Designing an antibody against the sulfur carrier protein ThiS

The site on ThiS from an Opitutales bacterium asks an antibody to cover nonpolar side chains while satisfying the charges and exposed backbone around them. It spans a strand, a short helix and the following loop, and any polar group buried there needs a partner to replace the water it loses. The structures and outcomes described here are predictions from a structural model and have not been verified by experiment.

Target sequence: MGEEKDINILVNGKMFTVSFGKTVGGFLGEIGFNPERCVVEINLSAKKYADFKDLKLSDGDVLEVMSIVAGG

Starting antibody variable domains: VH: EVQLVESGGGLVQPGGSLRLSCAASGFTYNYYIAHWVRQAPGKGLEWVARINTGSGSTRYADSVKGRFTISADTSKNTAYLQMNSLRAEDTAVYYCARAVSYDDDGNNALDYWGQGTLVTVSS VL: DIQMTQSPSSLSASVGDRVTITCRASQDISEDGDNYLAWYQQKPGKAPKLLIYWADFLQSGVPSRFSGSGSGTDFTLTISSLQPEDFATYYCQQYLDLPLTFGQGTKVEIK

Folding the sequences together gives this model.
Amino acid sequence: MGEEKDINILVNGKMFTVSFGKTVGGFLGEIGFNPERCVVEINLSAKKYADFKDLKLSDGDVLEVMSIVAGG
Amino acid sequence: EVQLVESGGGLVQPGGSLRLSCAASGFTYNYYIAHWVRQAPGKGLEWVARINTGSGSTRYADSVKGRFTISADTSKNTAYLQMNSLRAEDTAVYYCARAVSYDDDGNNALDYWGQGTLVTVSS
Amino acid sequence: DIQMTQSPSSLSASVGDRVTITCRASQDISEDGDNYLAWYQQKPGKAPKLLIYWADFLQSGVPSRFSGSGSGTDFTLTISSLQPEDFATYYCQQYLDLPLTFGQGTKVEIK
């Protein structure tokens, strides 16, 4: 009953409540970022899609998401 | 597993009313965007309305504005479409669909859809 | 409103064929380098299923034989090797502005 809990994370300072087990890649795609065109800082480490797509979110994670803007 | 289940469709005469429900389960977000999209028999897809379940912000297609009202009850994880002053051209399968958006008023693709509920407006 | 026009309206193909469907928006549906275009598959009696968003990004669980391309106003859905379960109607959809608008659909039939 308490094995899978909702978790709370920050994305660019905005709080989200999400299901346990959600991946960073899946989550960002669901909330409207283009995951292949993002760089995500997680725990002071910047990651691209290949490195974060299957990374699991944890309670208390702080994500700083930057979209890659083509050609200005 | 994300599930959206519509209910409330049926046969109604022109000028009548129906209320559709969309019960959502299998996901947790502090809010999401609920959409209604309809498909007339043998026709394509037409967007009807959306509500941000967090802010309560609503938007409607011009063809239904003033006649349809979208609402949500977050305690039941359910969105509703109140349809008044129904017309023959409102006959369609009504789908609810989900989007999640970082921006409260932002648009996104409709990643999960319900099975649809048929509304027939005929005398 | 942004109008979406698909071509062709229908096609017949055999298992193993490469299938291409095009979609044209009445105005540019890009912003900051992102194309606000989705593709859906719909089988008879079923709801649409999201295949691709951002024009070229596959939804989770969608087979890699599906791909999207294009930018601005012109977009393409490709099925590299058609499978029996791919016979369906396909819709493009823009989500840059409300109202959300869909193409008229492309029916892919078994030859």

Residues are numbered sequentially along each chain, not by a standard antibody scheme. At the start, the heavy chain covers the target's strand and helix, while the light chain meets the helix end and the loop running to target R37.

The first step combines heavy-chain N108W with light-chain F57V, and the calculation strongly disfavors it. Heavy-chain N108 hydrogen-bonds to the backbone of target E30, and light-chain F57 rests against target P35, E36 and Y49. Tryptophan may be too bulky for the first role and valine too short for the second, but the variant has no reliable placement in which to check.

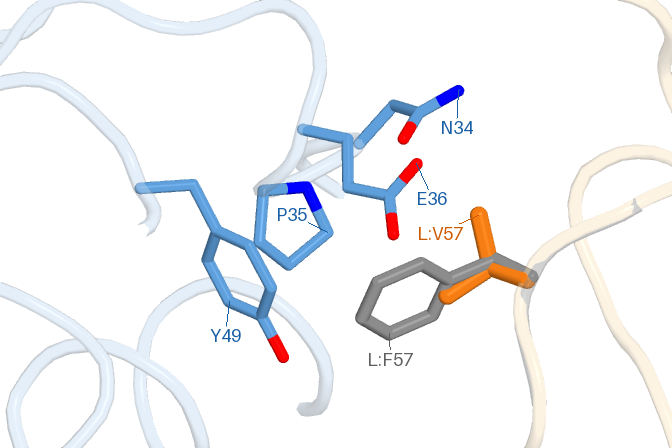
Light-chain F57V, overlaid on the earlier pose near target N34, P35, E36 and Y49, with the old side chain gray, the new one orange and the target blue. Each close-up shows one of several predicted models, with close polar atoms joined by dashes; a bond that most other predictions lack is treated as absent in the text.

With light-chain W54I alone, predicted affinity rises. The tryptophan lies across target G32, F33 and N34 and hydrogen-bonds to the F33 backbone, whereas isoleucine touches only N34. These reduced contacts do not explain the gain, but the variant becomes the best design so far.

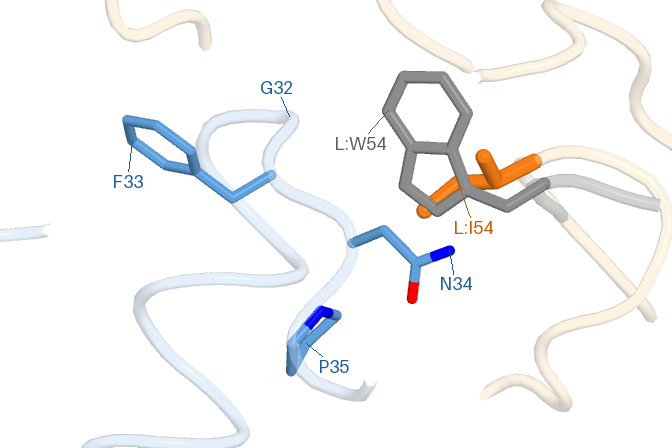
Light-chain W54I beside target G32, F33, N34 and P35.

Heavy-chain N108H with light-chain G33Q is predicted to destabilize the complex severely, and no dependable pose emerges. Histidine may not reproduce the asparagine's bond to the target E30 backbone. Light-chain G33 bonds to target R37 through its own backbone, which may need a conformation that glycine adopts more easily than glutamine.

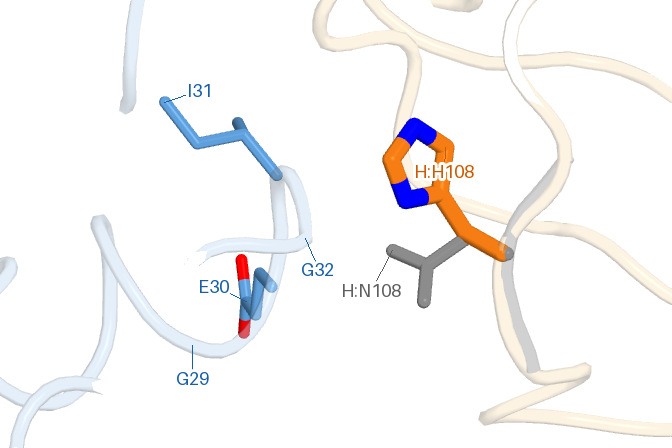
Heavy-chain N108H, overlaid on the earlier pose near target G29, E30, I31 and G32.

Next come heavy-chain Y31R and S101A with light-chain Y53F, a set predicted to bind far more weakly. Heavy-chain Y31 hydrogen-bonds to target K14, so arginine could put one positive charge beside another. The other substitutions each remove a hydroxyl, from a serine that grazes target F16 and I31 and a tyrosine lying on target G29. The new arrangement is too uncertain to assign blame.

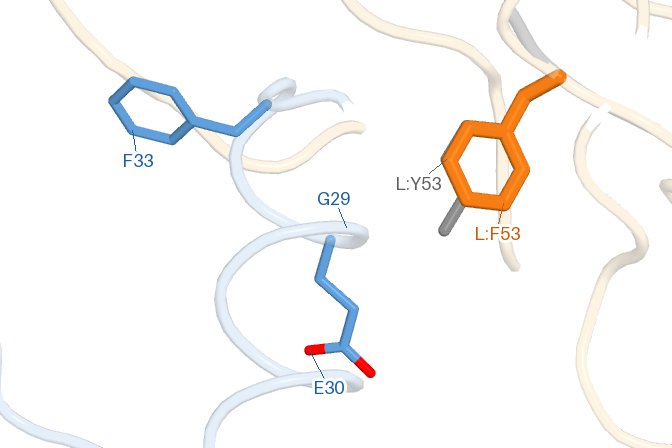
Light-chain Y53F, overlaid on the earlier pose near target G29, E30 and F33.

Pairing heavy-chain Y29F with Y31R is also predicted to be very harmful, with no well-defined complex. Heavy-chain Y29 sets its ring against target V18 and F27 and offers its hydroxyl to target E30, a bond phenylalanine cannot make. The arginine's second appearance adds to the suspicion about target K14 without settling it.

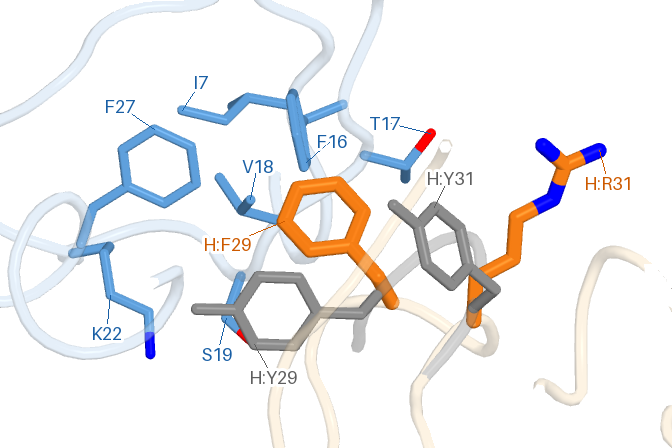
Heavy-chain Y29F and Y31R, overlaid on the earlier pose near target F16, V18, K22 and F27.

Heavy-chain F27Y and Y102W, together with light-chain F57V, make predicted affinity fall sharply. Heavy-chain F27 only brushes target S19, but heavy-chain Y102 nestles among target V11, K14, F16, I31 and F33, with backbone hydrogen bonds to K14 and I31. A larger ring might disturb that fit, while valine would offer less to target P35 and E36. The model cannot place the variant with confidence.

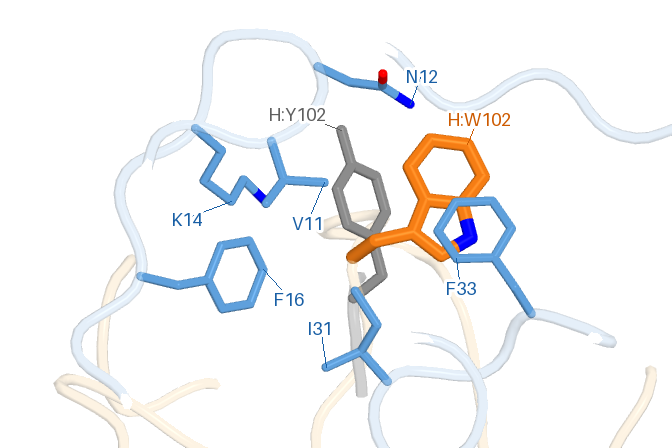
Heavy-chain Y102W among target V11, K14, F16, I31 and F33.

The following step makes heavy-chain Y29H, N30H and N108I, and is heavily disfavored. Heavy-chain N30 hydrogen-bonds to the backbone of target M15 and T17, so all three original side chains have polar partners. Isoleucine cannot replace the bond to the target E30 backbone, and the histidines differ in reach and geometry from what they replace. No trustworthy pose shows which change matters.

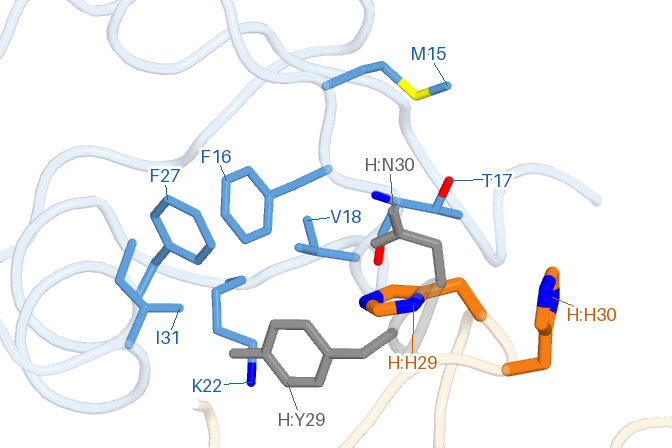
Heavy-chain Y29H and N30H, overlaid on the earlier pose near target M15, F16, T17, V18 and F27.

For heavy-chain I33Y with light-chain I54W and F57E, the prediction is much weaker binding, again without a settled pose. Heavy-chain I33 has no steady contact with the target, and the tryptophan simply restores the starting residue. Glutamate replaces a ring lying on target P35 and E36, so repulsion from E36 is one possible cause.

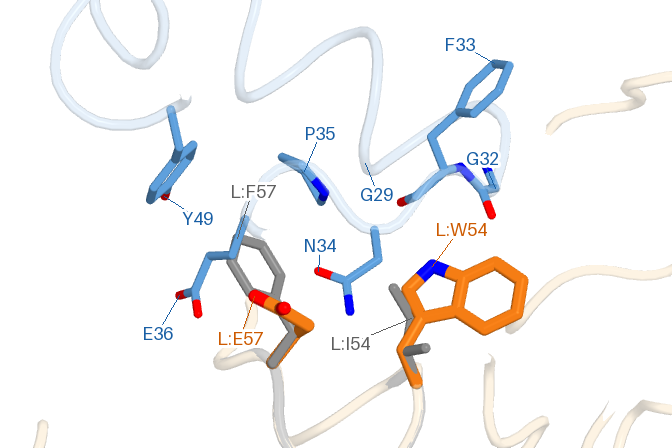
Light-chain F57E and I54W, overlaid on the earlier pose near target F33, N34, P35, E36 and Y49.

Heavy-chain N30D plus light-chain F57L is predicted to destabilize the complex greatly. Aspartate lacks the amide that can donate hydrogen bonds to the target backbone at M15 and T17, and leucine lacks a flat face for target P35. With the binding mode unresolved, neither can be singled out.

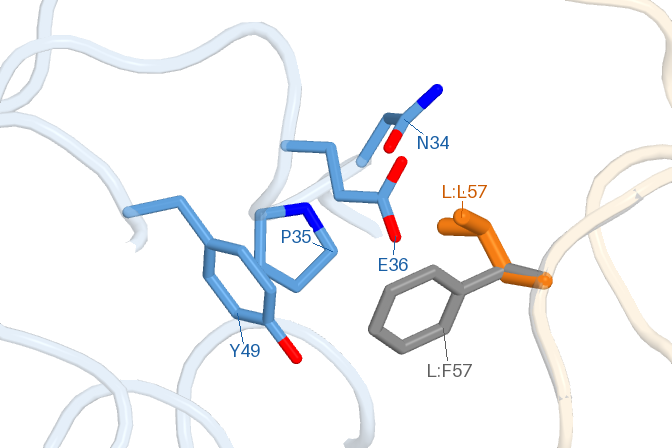
Light-chain F57L, overlaid on the earlier pose near target N34, P35, E36 and Y49.

The calculation strongly disfavors heavy-chain T28H with N108S. The threonine hydrogen-bonds to target D6, and its backbone to target S19. Histidine may crowd that strand, and serine may fall short of the target E30 backbone, although no convincing pose is available to test either idea.

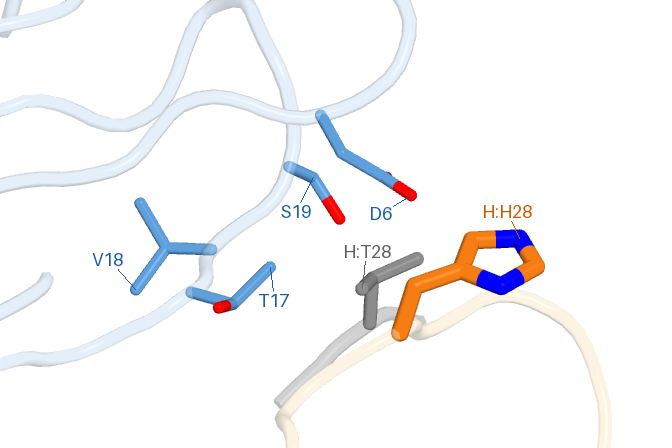
Heavy-chain T28H, overlaid on the earlier pose near target D6, T17, V18 and S19.

Heavy-chain D111F with light-chain I54W is predicted to stabilize the complex, and becomes the best design so far. The aspartate sits close to the like charge of target E30, whereas phenylalanine lies against target G29 and E30. The returning tryptophan regains its contact and backbone hydrogen bond with target F33. Elsewhere, heavy-chain T28 turns its hydroxyl from target D6 to S19, heavy-chain Y29 reaches target I31, and heavy-chain N30 loses its backbone pairing with target T17. Relief of repulsion is a plausible explanation, since tryptophan was earlier less favored than isoleucine, but the gain belongs to the pair.

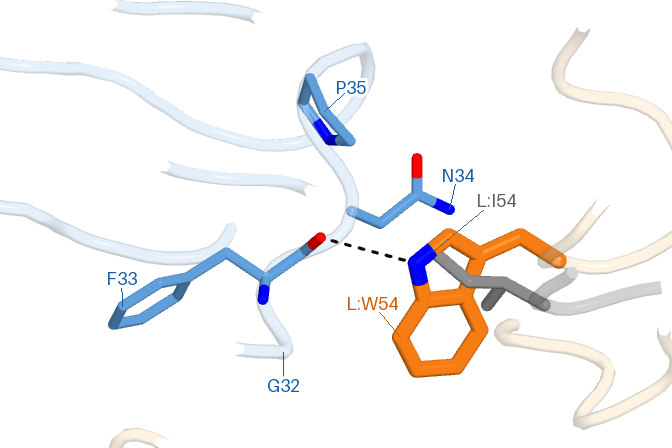
Light-chain I54W beside target G32, F33, N34 and P35.

Predicted affinity falls steeply with heavy-chain Y29W and light-chain Y53R, and the pose becomes uncertain. Tryptophan removes the hydroxyl that bonds to target E30 and adds bulk against target V18, F27 and I31. Arginine replaces a ring lying on target G29, where the absence of a side chain probably suits a flat partner.

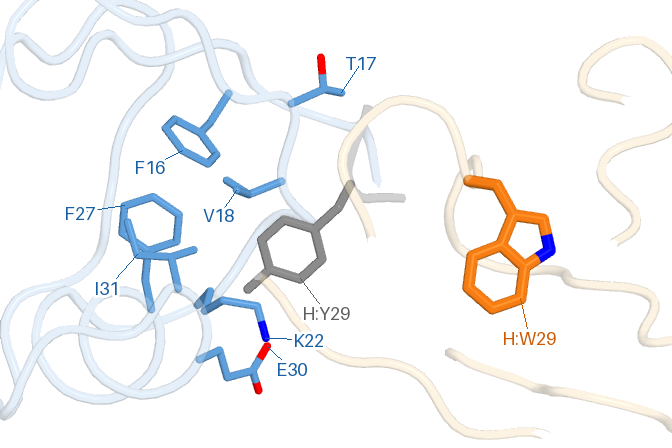
Heavy-chain Y29W, overlaid on the earlier pose near target V18, F27, E30 and I31.

Heavy-chain D104E, made alone, is predicted to be harmless but brings no clear gain, so it is not kept. The aspartate's salt bridge to target K14 dwindles to a glancing contact with the longer glutamate, and heavy-chain N30 slips off target F16. That salt bridge apparently contributes little, as is common for ion pairs exposed to water.

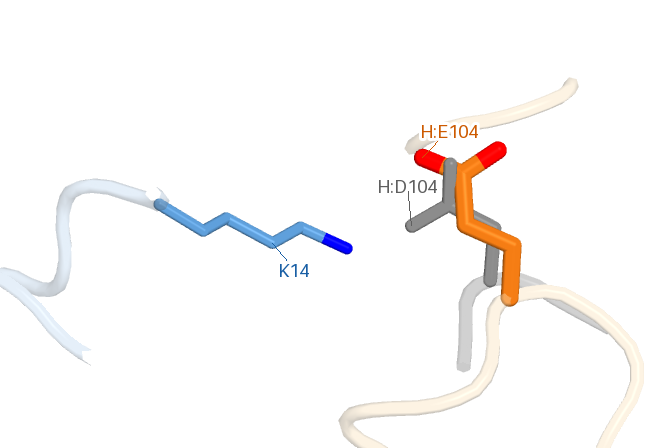
Heavy-chain D104E beside target K14.

With heavy-chain Y102R and light-chain Y53F, the antibody is predicted to bind far more weakly. The arginine keeps the backbone bond to target I31 and the contact with F33, and finds a hydrogen bond to target S67, but leaves target V11, N12, K14 and F16. Light-chain F53 still covers target G29. Heavy-chain T28 and N30 lose bonds to target S19 and M15, and small light-chain gains do not compensate. The contacts suggest that a charged, flexible side chain fills this largely nonpolar site poorly, though it is not tested alone.

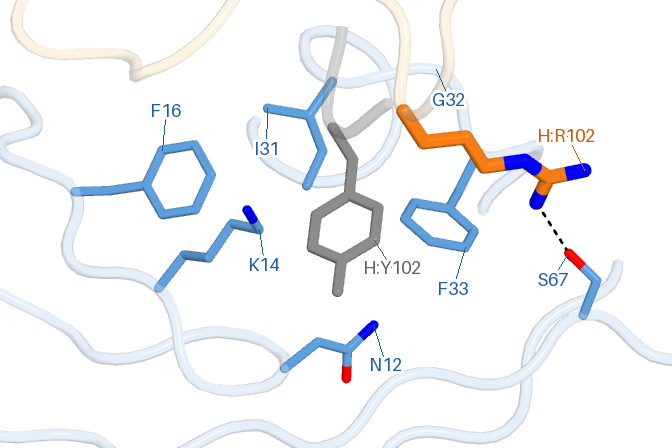
Heavy-chain Y102R near target K14, F16, I31, F33 and S67.

Heavy-chain N30D with light-chain W54Y and L100F is favored by the calculation and is kept. The tyrosine still lies on target F33 and N34, but its hydrogen bond goes to the backbone of G32 instead of F33. Heavy-chain D30 gives up the asparagine's contacts with target M15, F16 and T17, and heavy-chain T28 leaves target D6 and S19. Light-chain position 100 has no steady target contact before or after. The contacts do not identify the source of the gain, but they show that a favored design can do without the bonds of heavy-chain N30.

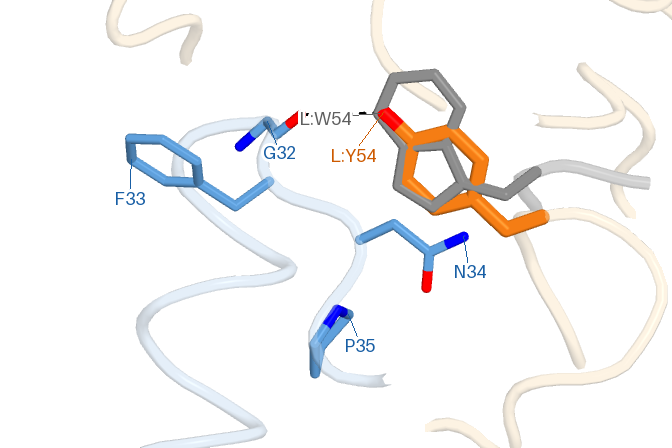
Light-chain W54Y beside target G32, F33, N34 and P35.

This is the best design overall, with a confidently modelled interface and much tighter predicted binding than the start. It carries heavy-chain N30D and D111F and light-chain W54Y and L100F.

Final antibody variable domains: VH: EVQLVESGGGLVQPGGSLRLSCAASGFTYDYYIAHWVRQAPGKGLEWVARINTGSGSTRYADSVKGRFTISADTSKNTAYLQMNSLRAEDTAVYYCARAVSYDDDGNNALFYWGQGTLVTVSS VL: DIQMTQSPSSLSASVGDRVTITCRASQDISEDGDNYLAWYQQKPGKAPKLLIYYADFLQSGVPSRFSGSGSGTDFTLTISSLQPEDFATYYCQQYLDLPFTFGQGTKVEIK

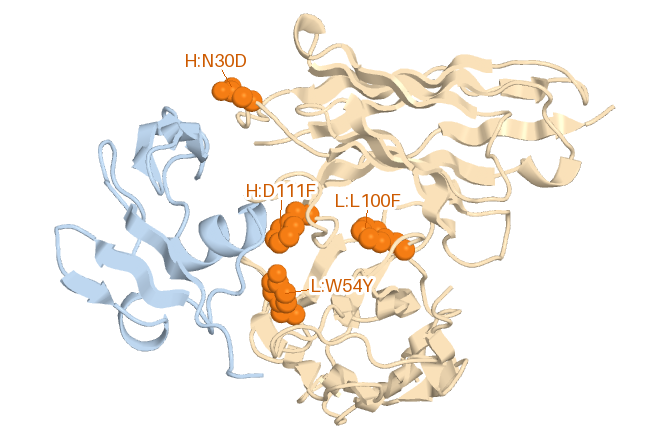
The final complex, with the target pale blue, the antibody pale orange and side chains that differ from the start as orange spheres.

The predictions favor aromatic rings over the target's nonpolar patch, with heavy-chain Y102 against target K14, F16, I31 and F33, and heavy-chain Y29 against target F16, F27 and I31. Around target E30 they favor neutral partners: the hydroxyls of heavy-chain Y29 and Y112, the amide of heavy-chain N108 on the backbone, and heavy-chain F111 alongside. On the light chain, the favored design keeps Y53 over target G29, F57 against target P35, E36 and Y49, and D34 paired with target R37. Light-chain position 54 accepts isoleucine, tryptophan or tyrosine, and the bonds made by heavy-chain N30 and D104 appear dispensable.

The predictions argue for caution with acids near target E30, arginine near target K14, and replacements of heavy-chain Y29, Y102 or N108 or light-chain Y53 or F57. Every variant altering one of those five is strongly disfavored, but always in combination with other substitutions, so the importance of each remains an inference.